Q: A tryptophan sits beside an exposed loop at this site. What protein is it in, and what is the starting binder?

A: The target is a Bacillales protein annotated as a group-specific protein, and the binder is a 71-residue minibinder. Every structure and binding outcome here is computed, not measured.

Target: MKTFYIGSSFRNIEQVHLVAQALIGEGFIHSYDWTRLESVQTVDELATIGEHEKNAIICSDSVIFILPLGKSSHVELGIALASQKPVYLYSQTDELFTLDHTSSFYHLEGIDRFVGPLDAFLDHLLKMLNISSKKD

Starting binder: QKKLSAEEAIRIIDILYDLMELAVEAGDDELAKKAFKAMRKLLRERFGGDDDDDDDDDDYDQSSYKLFLIR

Predicted starting complex, target first:
């Protein structure tokens, strides 16, 4: 199966779109696209969105996080880790991996951490996901 | 008109997001909405680009930027 979820802050929405477009162009399936959310009027609507995001992560084959994360996407990282998903953690710079700015959860064994230009990350990500896809 | 590169767009959106956060913190909702509108316009030009003339005087999306800040 070739499904993916991307967790991030809205600050990174350009990068989210670029990663999603690259993966979809290679035949991967975007499980849930939270970037299409337009408005929320009630807390009950928020709860429904959260349930969809939670289930999408649990059912995805790979979960990608683009740093810096926001409030909800840190929770999503926790869900992905607890669900034992392949996690790909990306940042353009190494600042968020220094002791002053990092989280212990960014450094767990099994997390594929990548620092560098987005196009280099996309090459790395596609290589890793195609290797995983072949093992299916 | 010169099109933005992906790298330029990432930097501009990051700056606009910072402005939106500062505006909300200062209680200036109109500035926050302007920053959010500018981000949406850039994204439409890069990824969608064909529906809205973006000359809407009324901001019917007043709750949209709040959704993105609470995430």
């Amino acid at each position: 199966m070739k499904t993916f979820y991307i967790g991030s802050s809205f600050r990174n929405i350009e990068q989210v779109h670029l990663v999603a477009q690259a993966l979809i162009g290679e035949g991967f399936i975007h499980s849930y696209d939270w970037t299409r959310l337009e408005s929320v009027q009630t807390v009950d609507e928020l709860a429904t969105i959260g349930e969809h995001e939670k289930n999408a992560i649990i059912c995805s084959d790979s979960v990608i996080f683009i740093l810096p994360l926001g409030k909800s996407s840190h929770v999503e990282l926790g869900i992905a880790l607890a669900s034992q998903k392949p996690v790909y953690l990306y940042s353009q710079t190494d600042e968020l991996f220094t002791l002053d700015h990092t989280s212990s959860f960014y450094h767990l064994e099994g997390i594929d951490r990548f620092v560098g230009p987005l196009d280099a990350f996309l090459d790395h990500l596609l290589k890793m996901l195609n290797i995983s896809s072949k093992k299916d | 008109q010169k099109k933005l590169s992906a790298e330029e767009a990432i930097r501009i959106i990051d700056i606009l997001y910072d402005l939106m956060e500062l505006a909300v913190e200062a209680g200036d909702d109109e500035l926050a909405k302007k920053a959010f509108k500018a981000m949406r316009k850039l994204l439409r030009e890069r990824f969608g680009g064909d529906d809205d003339d973006d000359d809407d005087d009324d901001d019917y999306d007043q709750s949209s930027y709040k959704l993105f800040l609470i995430r």

Each trial mutates the binder's parent sequence, meaning the best design so far.

Q: The first trial combines p.Ile10Met, p.Tyr17Pro, p.Asp18Glu and p.Leu67Ile. The original residues touch target Phe10, Arg11, Glu14, Gln15, Leu37 and Val40. Would this hurt the binder's grip?

A: Yes, predicted binding weakens, and no reliable pose emerges. Proline may disrupt the first helix, though any of the four could contribute.

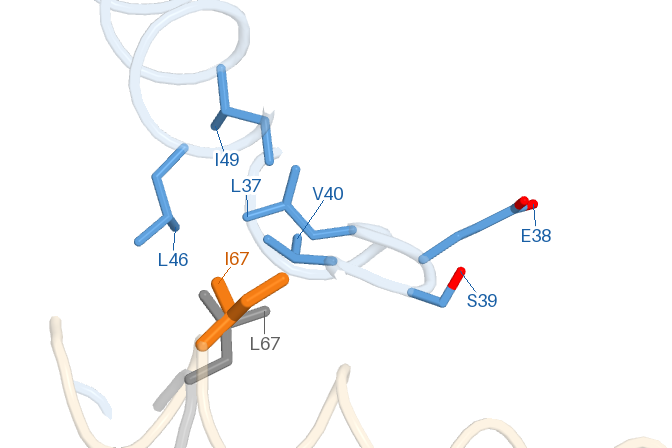
Mutation p.Leu67Ile near target Leu37 and Val40, with the old side chain gray, the new one orange and target residues blue. Only one of the repeated predictions is pictured each time, with dashes for its possible hydrogen bonds; the description keeps to bonds found in a majority of the models.

Q: Binder Leu67 rests against target Leu37 and Val40, and Ile70 against target Leu46. How do p.Leu67Phe and p.Ile70Gln alter the interaction?

A: They enhance it in the model, and both carry forward. Phe67 additionally reaches target Leu46 and Ile49, plausibly filling that hydrophobic patch better. Gln70 forms backbone hydrogen bonds with target Lys71 and Ser72.

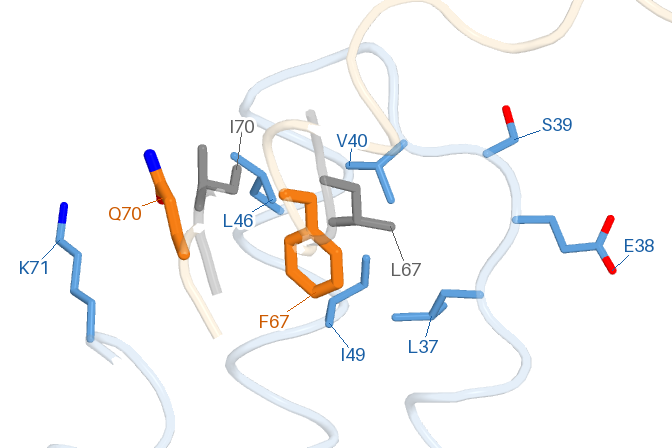
Mutations p.Leu67Phe and p.Ile70Gln near target Leu37, Val40, Leu46, Ile49 and Lys71.

Q: Binder Ser64 hydrogen-bonds to the target backbone at Glu38 and Val40. Does p.Ser64Thr strengthen or weaken binding?

A: It is predicted to strengthen it, and joins the parent sequence. Threonine keeps the Val40 bond and nestles against target Ser39, probably helped by its extra methyl group.

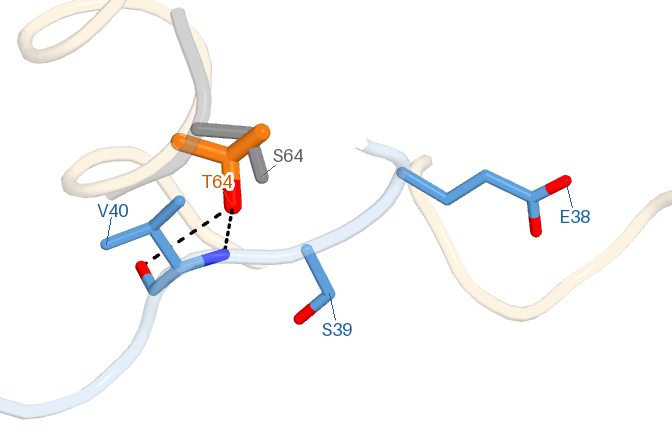
Mutation p.Ser64Thr beside target Glu38, Ser39 and Val40.

Q: Binder Asp59 has no stable contact, Asp61 touches target Gln41, Phe68 meets target Phe10 and Leu37, and Arg71 pairs with target Glu53 and Glu76. How does a variant with p.Asp59Lys, p.Asp61Glu, p.Phe68Tyr and p.Arg71Lys compare?

A: It outperforms the parent sequence in predicted affinity and replaces it. Tyr68 hydrogen-bonds to the backbone of target Trp34, Thr35 and Leu37. Lys71 keeps both salt bridges and adds a hydrogen bond to target Tyr5, while Lys59 and Glu61 make little contact. The new bonds may explain the gain, but no mutation is isolated.

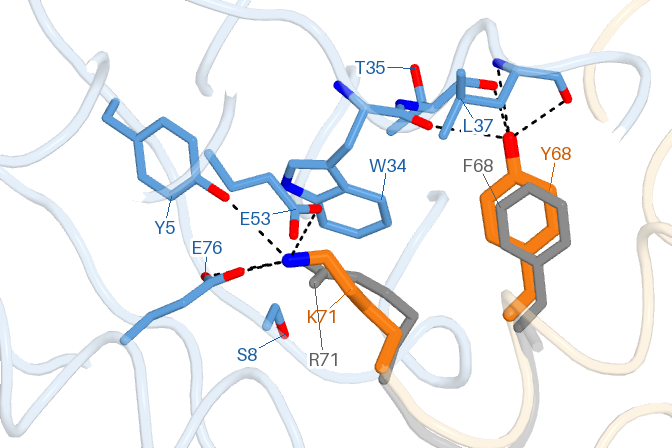
Mutations p.Arg71Lys and p.Phe68Tyr among target Tyr5, Trp34, Thr35, Leu37, Glu53 and Glu76.

Q: Binder Glu21 pairs with target Arg11, Arg40 bonds to target Thr35's backbone, and Tyr60 grazes target Glu38. Where do p.Glu21Ala, p.Arg40Gln and p.Tyr60His land together?

A: Below the parent sequence in predicted binding. Ala21 and Gln40 hold no lasting contacts, and His60 only brushes the target. Losing the polar links is a likely cause.

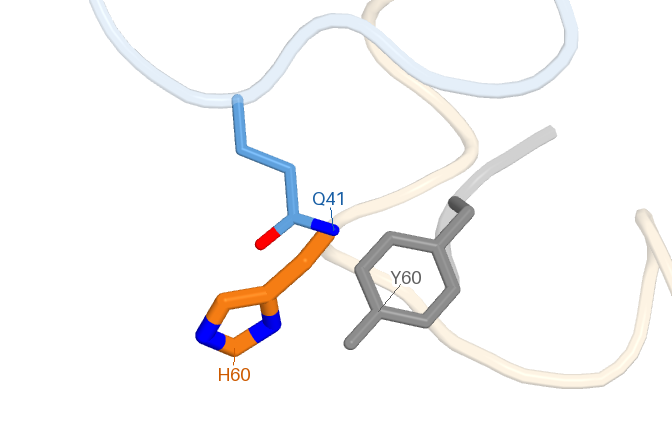
Mutation p.Tyr60His near target Gln41, with the old binder laid onto the new pose.

Q: Next come p.Asp50Trp, p.Tyr60Gln and p.Phe67Arg. Asp50 and Tyr60 make little or no contact, while Phe67 covers the hydrophobic patch. Would skipping this variant mean missing a better binder?

A: No, predicted binding drops sharply. Arg67 gains a salt bridge to target Glu53 but abandons Leu37, Val40 and Ile49. Trp50 touches target Leu37 and Gln60 target Ser39, apparently too little to offset a charge in that oily patch.

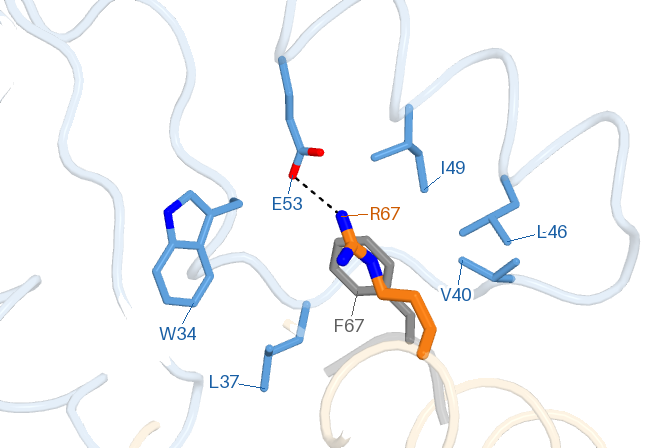
Mutation p.Phe67Arg among target Leu37, Val40, Leu46, Ile49 and Glu53.

Q: Would p.Glu21Trp, replacing a salt-bridge partner of target Arg11, loosen the binder's hold?

A: Yes, greatly, in the prediction. Trp21 finds no stable partner, and binder Asp14 stops packing against Arg11. Alanine also removed this charge in a milder setback, so the ring's bulk may add to the damage.

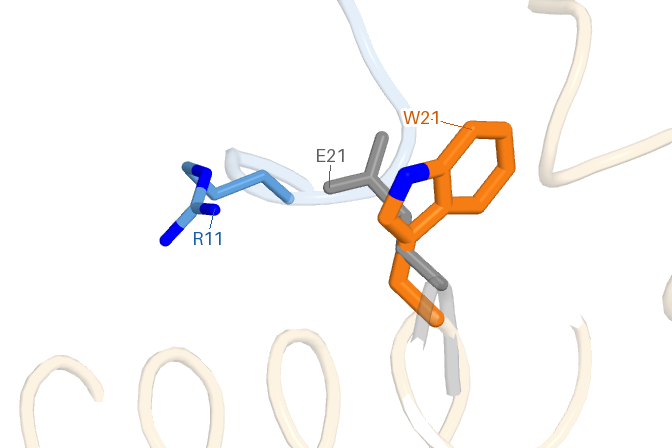
Mutation p.Glu21Trp near target Arg11.

Q: Binder Phe67 spans target Leu37, Val40, Leu46 and Ile49. What does p.Phe67Met do to the interaction?

A: It diminishes predicted binding. Methionine keeps only Val40 and Leu46, and neighboring Tyr68 loses target Trp34. A broad ring seems to fill this space better than a flexible chain.

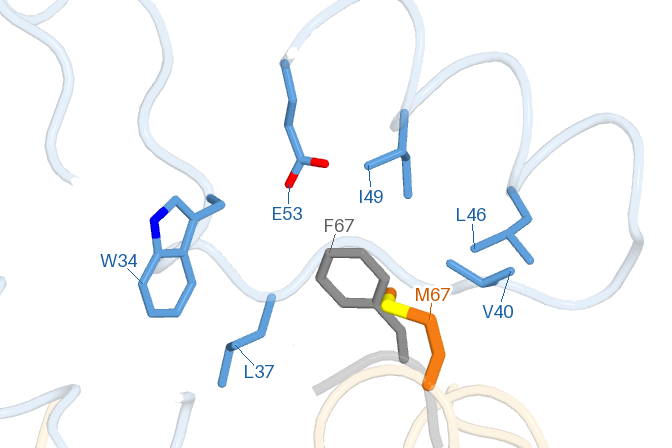
Mutation p.Phe67Met among target Trp34, Leu37, Val40, Leu46 and Ile49.

Q: Binder Ile10 lies against target Glu14 and Gln15. Is p.Ile10Ser expected to strengthen or weaken binding?

A: To weaken it. Serine hydrogen-bonds to Glu14, but packing is lost here and at binder positions 9, 13 and 14. Nonpolar bulk probably helps seat this helix.

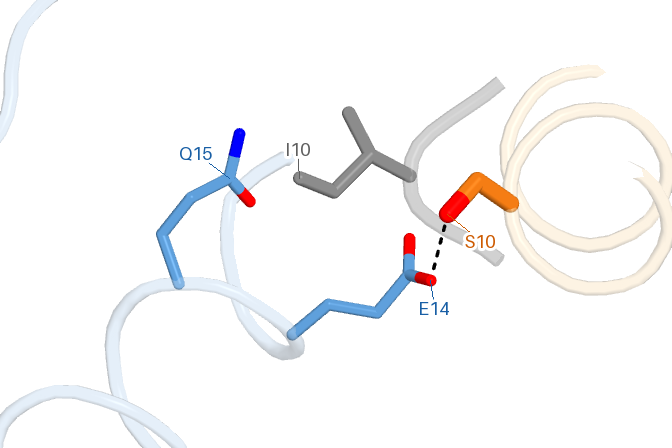
Mutation p.Ile10Ser beside target Glu14 and Gln15.

Q: Consider p.Ile10Leu, p.Phe36Leu, p.Arg46Val and p.Tyr68Phe. Ile10 and Arg46 contact target Glu14, Phe36 meets target Phe10, and Tyr68 bonds to the backbone around target Trp34. How does this variant compare?

A: Its predicted affinity falls far short, with no dependable pose. Removing Arg46's salt bridge and Tyr68's hydroxyl could both matter, but the blame cannot be divided.

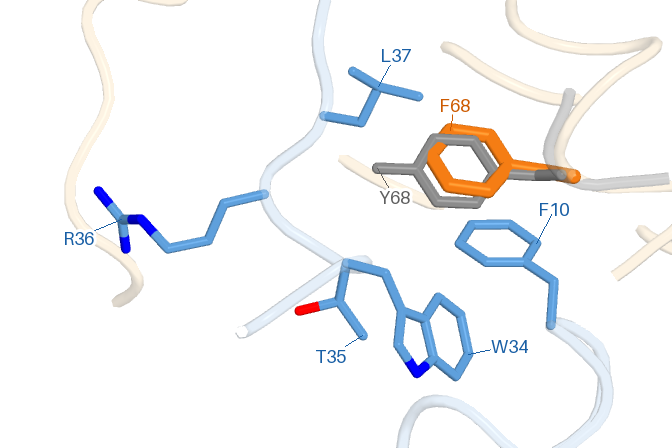
Mutation p.Tyr68Phe near target Phe10, Trp34, Thr35 and Leu37.

Q: Binder Gln70 bonds to target Ser72 through its backbone. Where does p.Gln70Leu land?

A: On par in predicted binding, so Gln70 stays. Leucine makes the same backbone bonds, suggesting the side chain matters little.

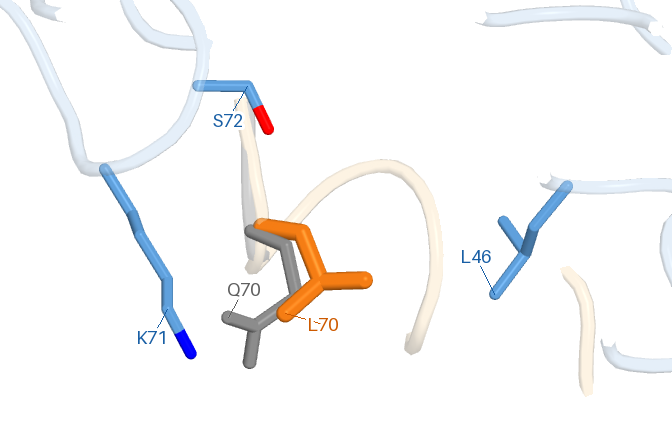
Mutation p.Gln70Leu near target Leu46, Lys71 and Ser72.

Q: Binder Phe47 touches target Glu14, His17, Leu18 and Gln21, and binder Lys71 bridges target Glu53 and Glu76. Would passing over p.Phe47Leu with p.Lys71Ser forfeit a better binder?

A: No, predicted binding is far poorer, and the pose is uncertain. Serine cannot form those salt bridges and leucine offers less surface, so either loss may be responsible.

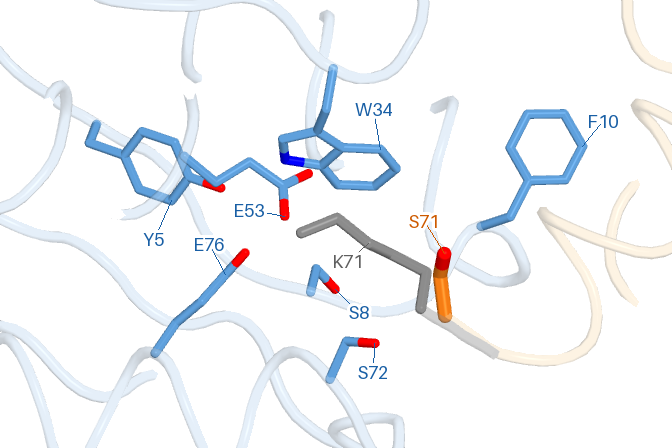
Mutation p.Lys71Ser near target Tyr5, Trp34, Glu53 and Glu76.

Q: Binder Tyr68 sits among target Phe10, Trp34, Thr35 and Leu37. Would p.Tyr68Glu hurt the grip?

A: Yes, severely in the model, which finds no trustworthy pose. A carboxylate is probably a poor substitute for a ring among nonpolar side chains and backbone carbonyls.

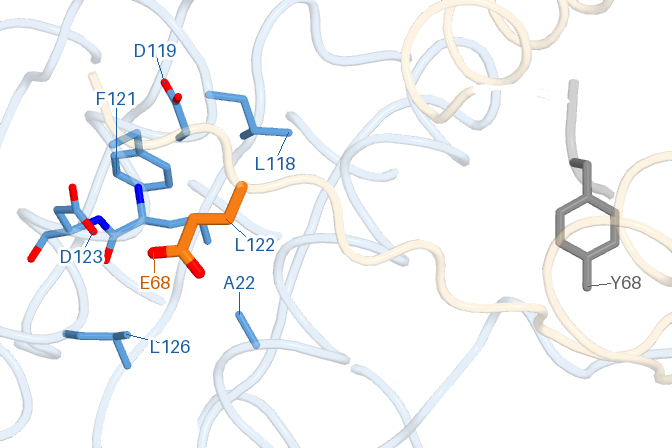
Mutation p.Tyr68Glu, with the variant laid onto the earlier design's pose and target Leu118, Asp119 and Leu122 drawn.

Q: Binder Val24 has no stable target contact. How does p.Val24His affect the interaction?

A: Predicted binding is enhanced, and the mutation is kept. His24 has no stable contact either, so the contacts do not explain the gain.

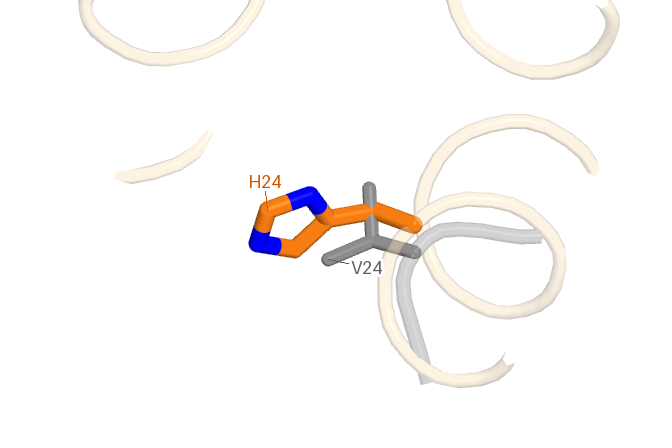
Mutation p.Val24His, with no target residue close enough to draw.

Q: Binder Ile13 meets target Ile13 and Glu14, Asp51 has no steady partner, and Glu61 now lies along target Glu38, Ser39 and Gln41. Do p.Ile13Leu, p.Asp51Gly and p.Glu61Asn strengthen or weaken binding?

A: They are predicted to strengthen it, and all enter the parent sequence. Leu13 keeps the same partners, Gly51 has none, and Asn61 hydrogen-bonds to target Ser39. That bond may help, as may shedding negative charge near target Glu38.

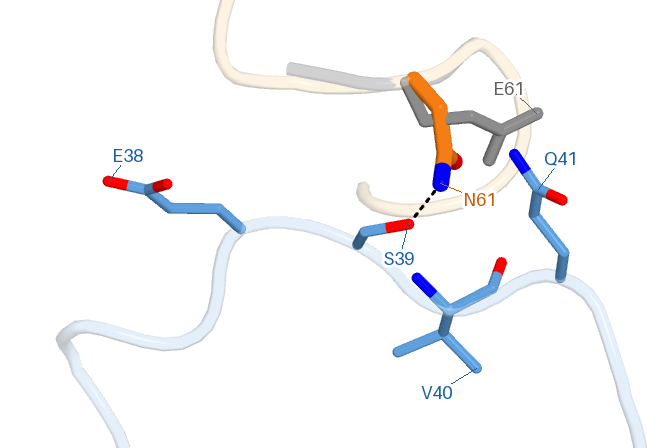
Mutation p.Glu61Asn beside target Glu38, Ser39, Val40 and Gln41.

Q: Binder Ala6 grazes target Glu14 and Leu18, Asp18 pairs with target Arg11, and Lys71 bonds to target Tyr5, Glu53 and Glu76. How do p.Ala6Lys, p.Asp18Glu and p.Lys71Arg compare with the parent sequence?

A: They fall short in predicted affinity. Lys6 gains a salt bridge to target Asp119, but Glu18 loses Arg11, and Arg71 loses Tyr5 while keeping both glutamates. The shorter originals may simply fit better.

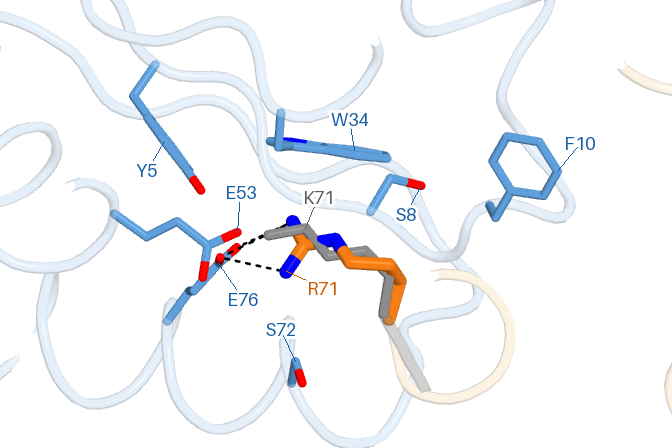
Mutation p.Lys71Arg among target Tyr5, Trp34, Glu53 and Glu76.

Q: Where does the combination of p.Ala6Tyr, p.Asn61Ser and p.Tyr68Trp land? Ala6 makes scant contact, Asn61 bonds to target Ser39, and Tyr68 to the backbone around target Thr35.

A: Far below the parent sequence, by prediction. Tyr6 gains packing, including on target Leu118, but Ser61 loses its bond. Trp68 still meets target Phe10, Trp34 and Leu37 but makes none of the backbone bonds, hinting that a ring alone falls short of tyrosine.

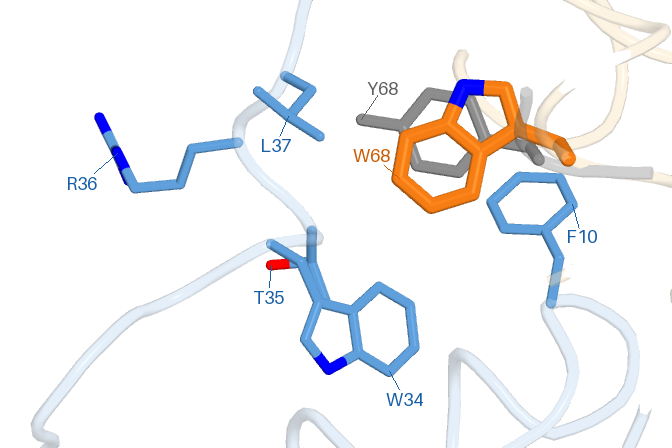
Mutation p.Tyr68Trp near target Phe10, Trp34, Thr35 and Leu37.

Q: Binder Arg40 contacts target Phe10 and Thr35's backbone, while Phe47 lies along the target helix from Glu14 to Gln21. Would omitting p.Arg40Met with p.Phe47Arg mean missing a better binder?

A: No, predicted binding declines. Met40 keeps Phe10 but loses the hydrogen bond, and Arg47 holds only target His17. Both losses plausibly count.

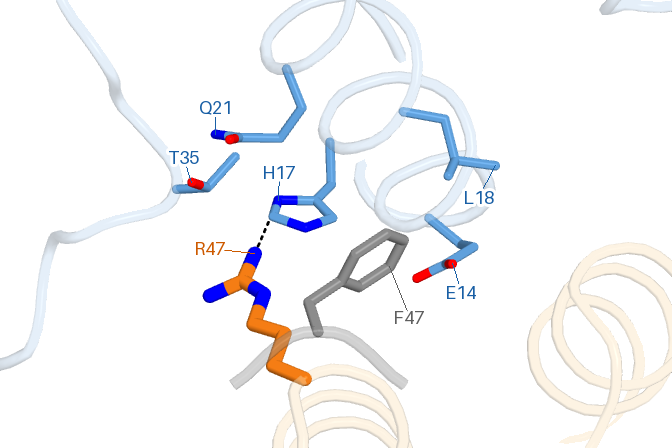
Mutation p.Phe47Arg near target Glu14, His17, Leu18 and Gln21.

Q: Which design is best overall?

A: The one completed by p.Ile13Leu, p.Asp51Gly and p.Glu61Asn. It also carries His24, Lys59, Thr64, Phe67, Tyr68, Gln70 and Lys71, and is predicted to bind far better than the start, with a confidently modeled interface.

Final binder: QKKLSAEEAIRILDILYDLMELAHEAGDDELAKKAFKAMRKLLRERFGGDGDDDDDDDKYNQSTYKFYLQK

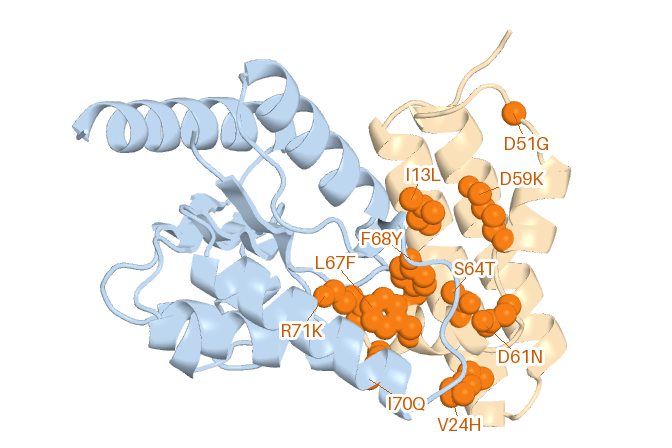
The final complex, with the target pale blue, the binder pale orange and side chains that differ from the start as orange spheres.

Q: What does this target want from a binder?

A: At the binder's C-terminal end, the predictions favor Phe67 on the hydrophobic patch around target Val40, Tyr68 for both packing and backbone bonds near target Trp34, and a positive side chain at 71, lysine in the best design, for target Glu53 and Glu76. Thr64 and Asn61 offer small polar groups to the loop around target Ser39. Position 70 accepts glutamine or leucine.

Elsewhere, they favor nonpolar bulk at binder position 10, Phe47 against the helix bearing target His17, Arg40 and Arg46 for target Thr35 and Glu14, and acids facing target Arg11. That includes Glu21, although its salt bridge is not a steady contact in the final model. The evidence for positions 40, 46, 47, 61 and 71 comes only from combined mutations.

The predictions argue against charge at 67 or 68, methionine at 67, tryptophan at 21, serine at 10, and trading broad packing for a lone polar bond.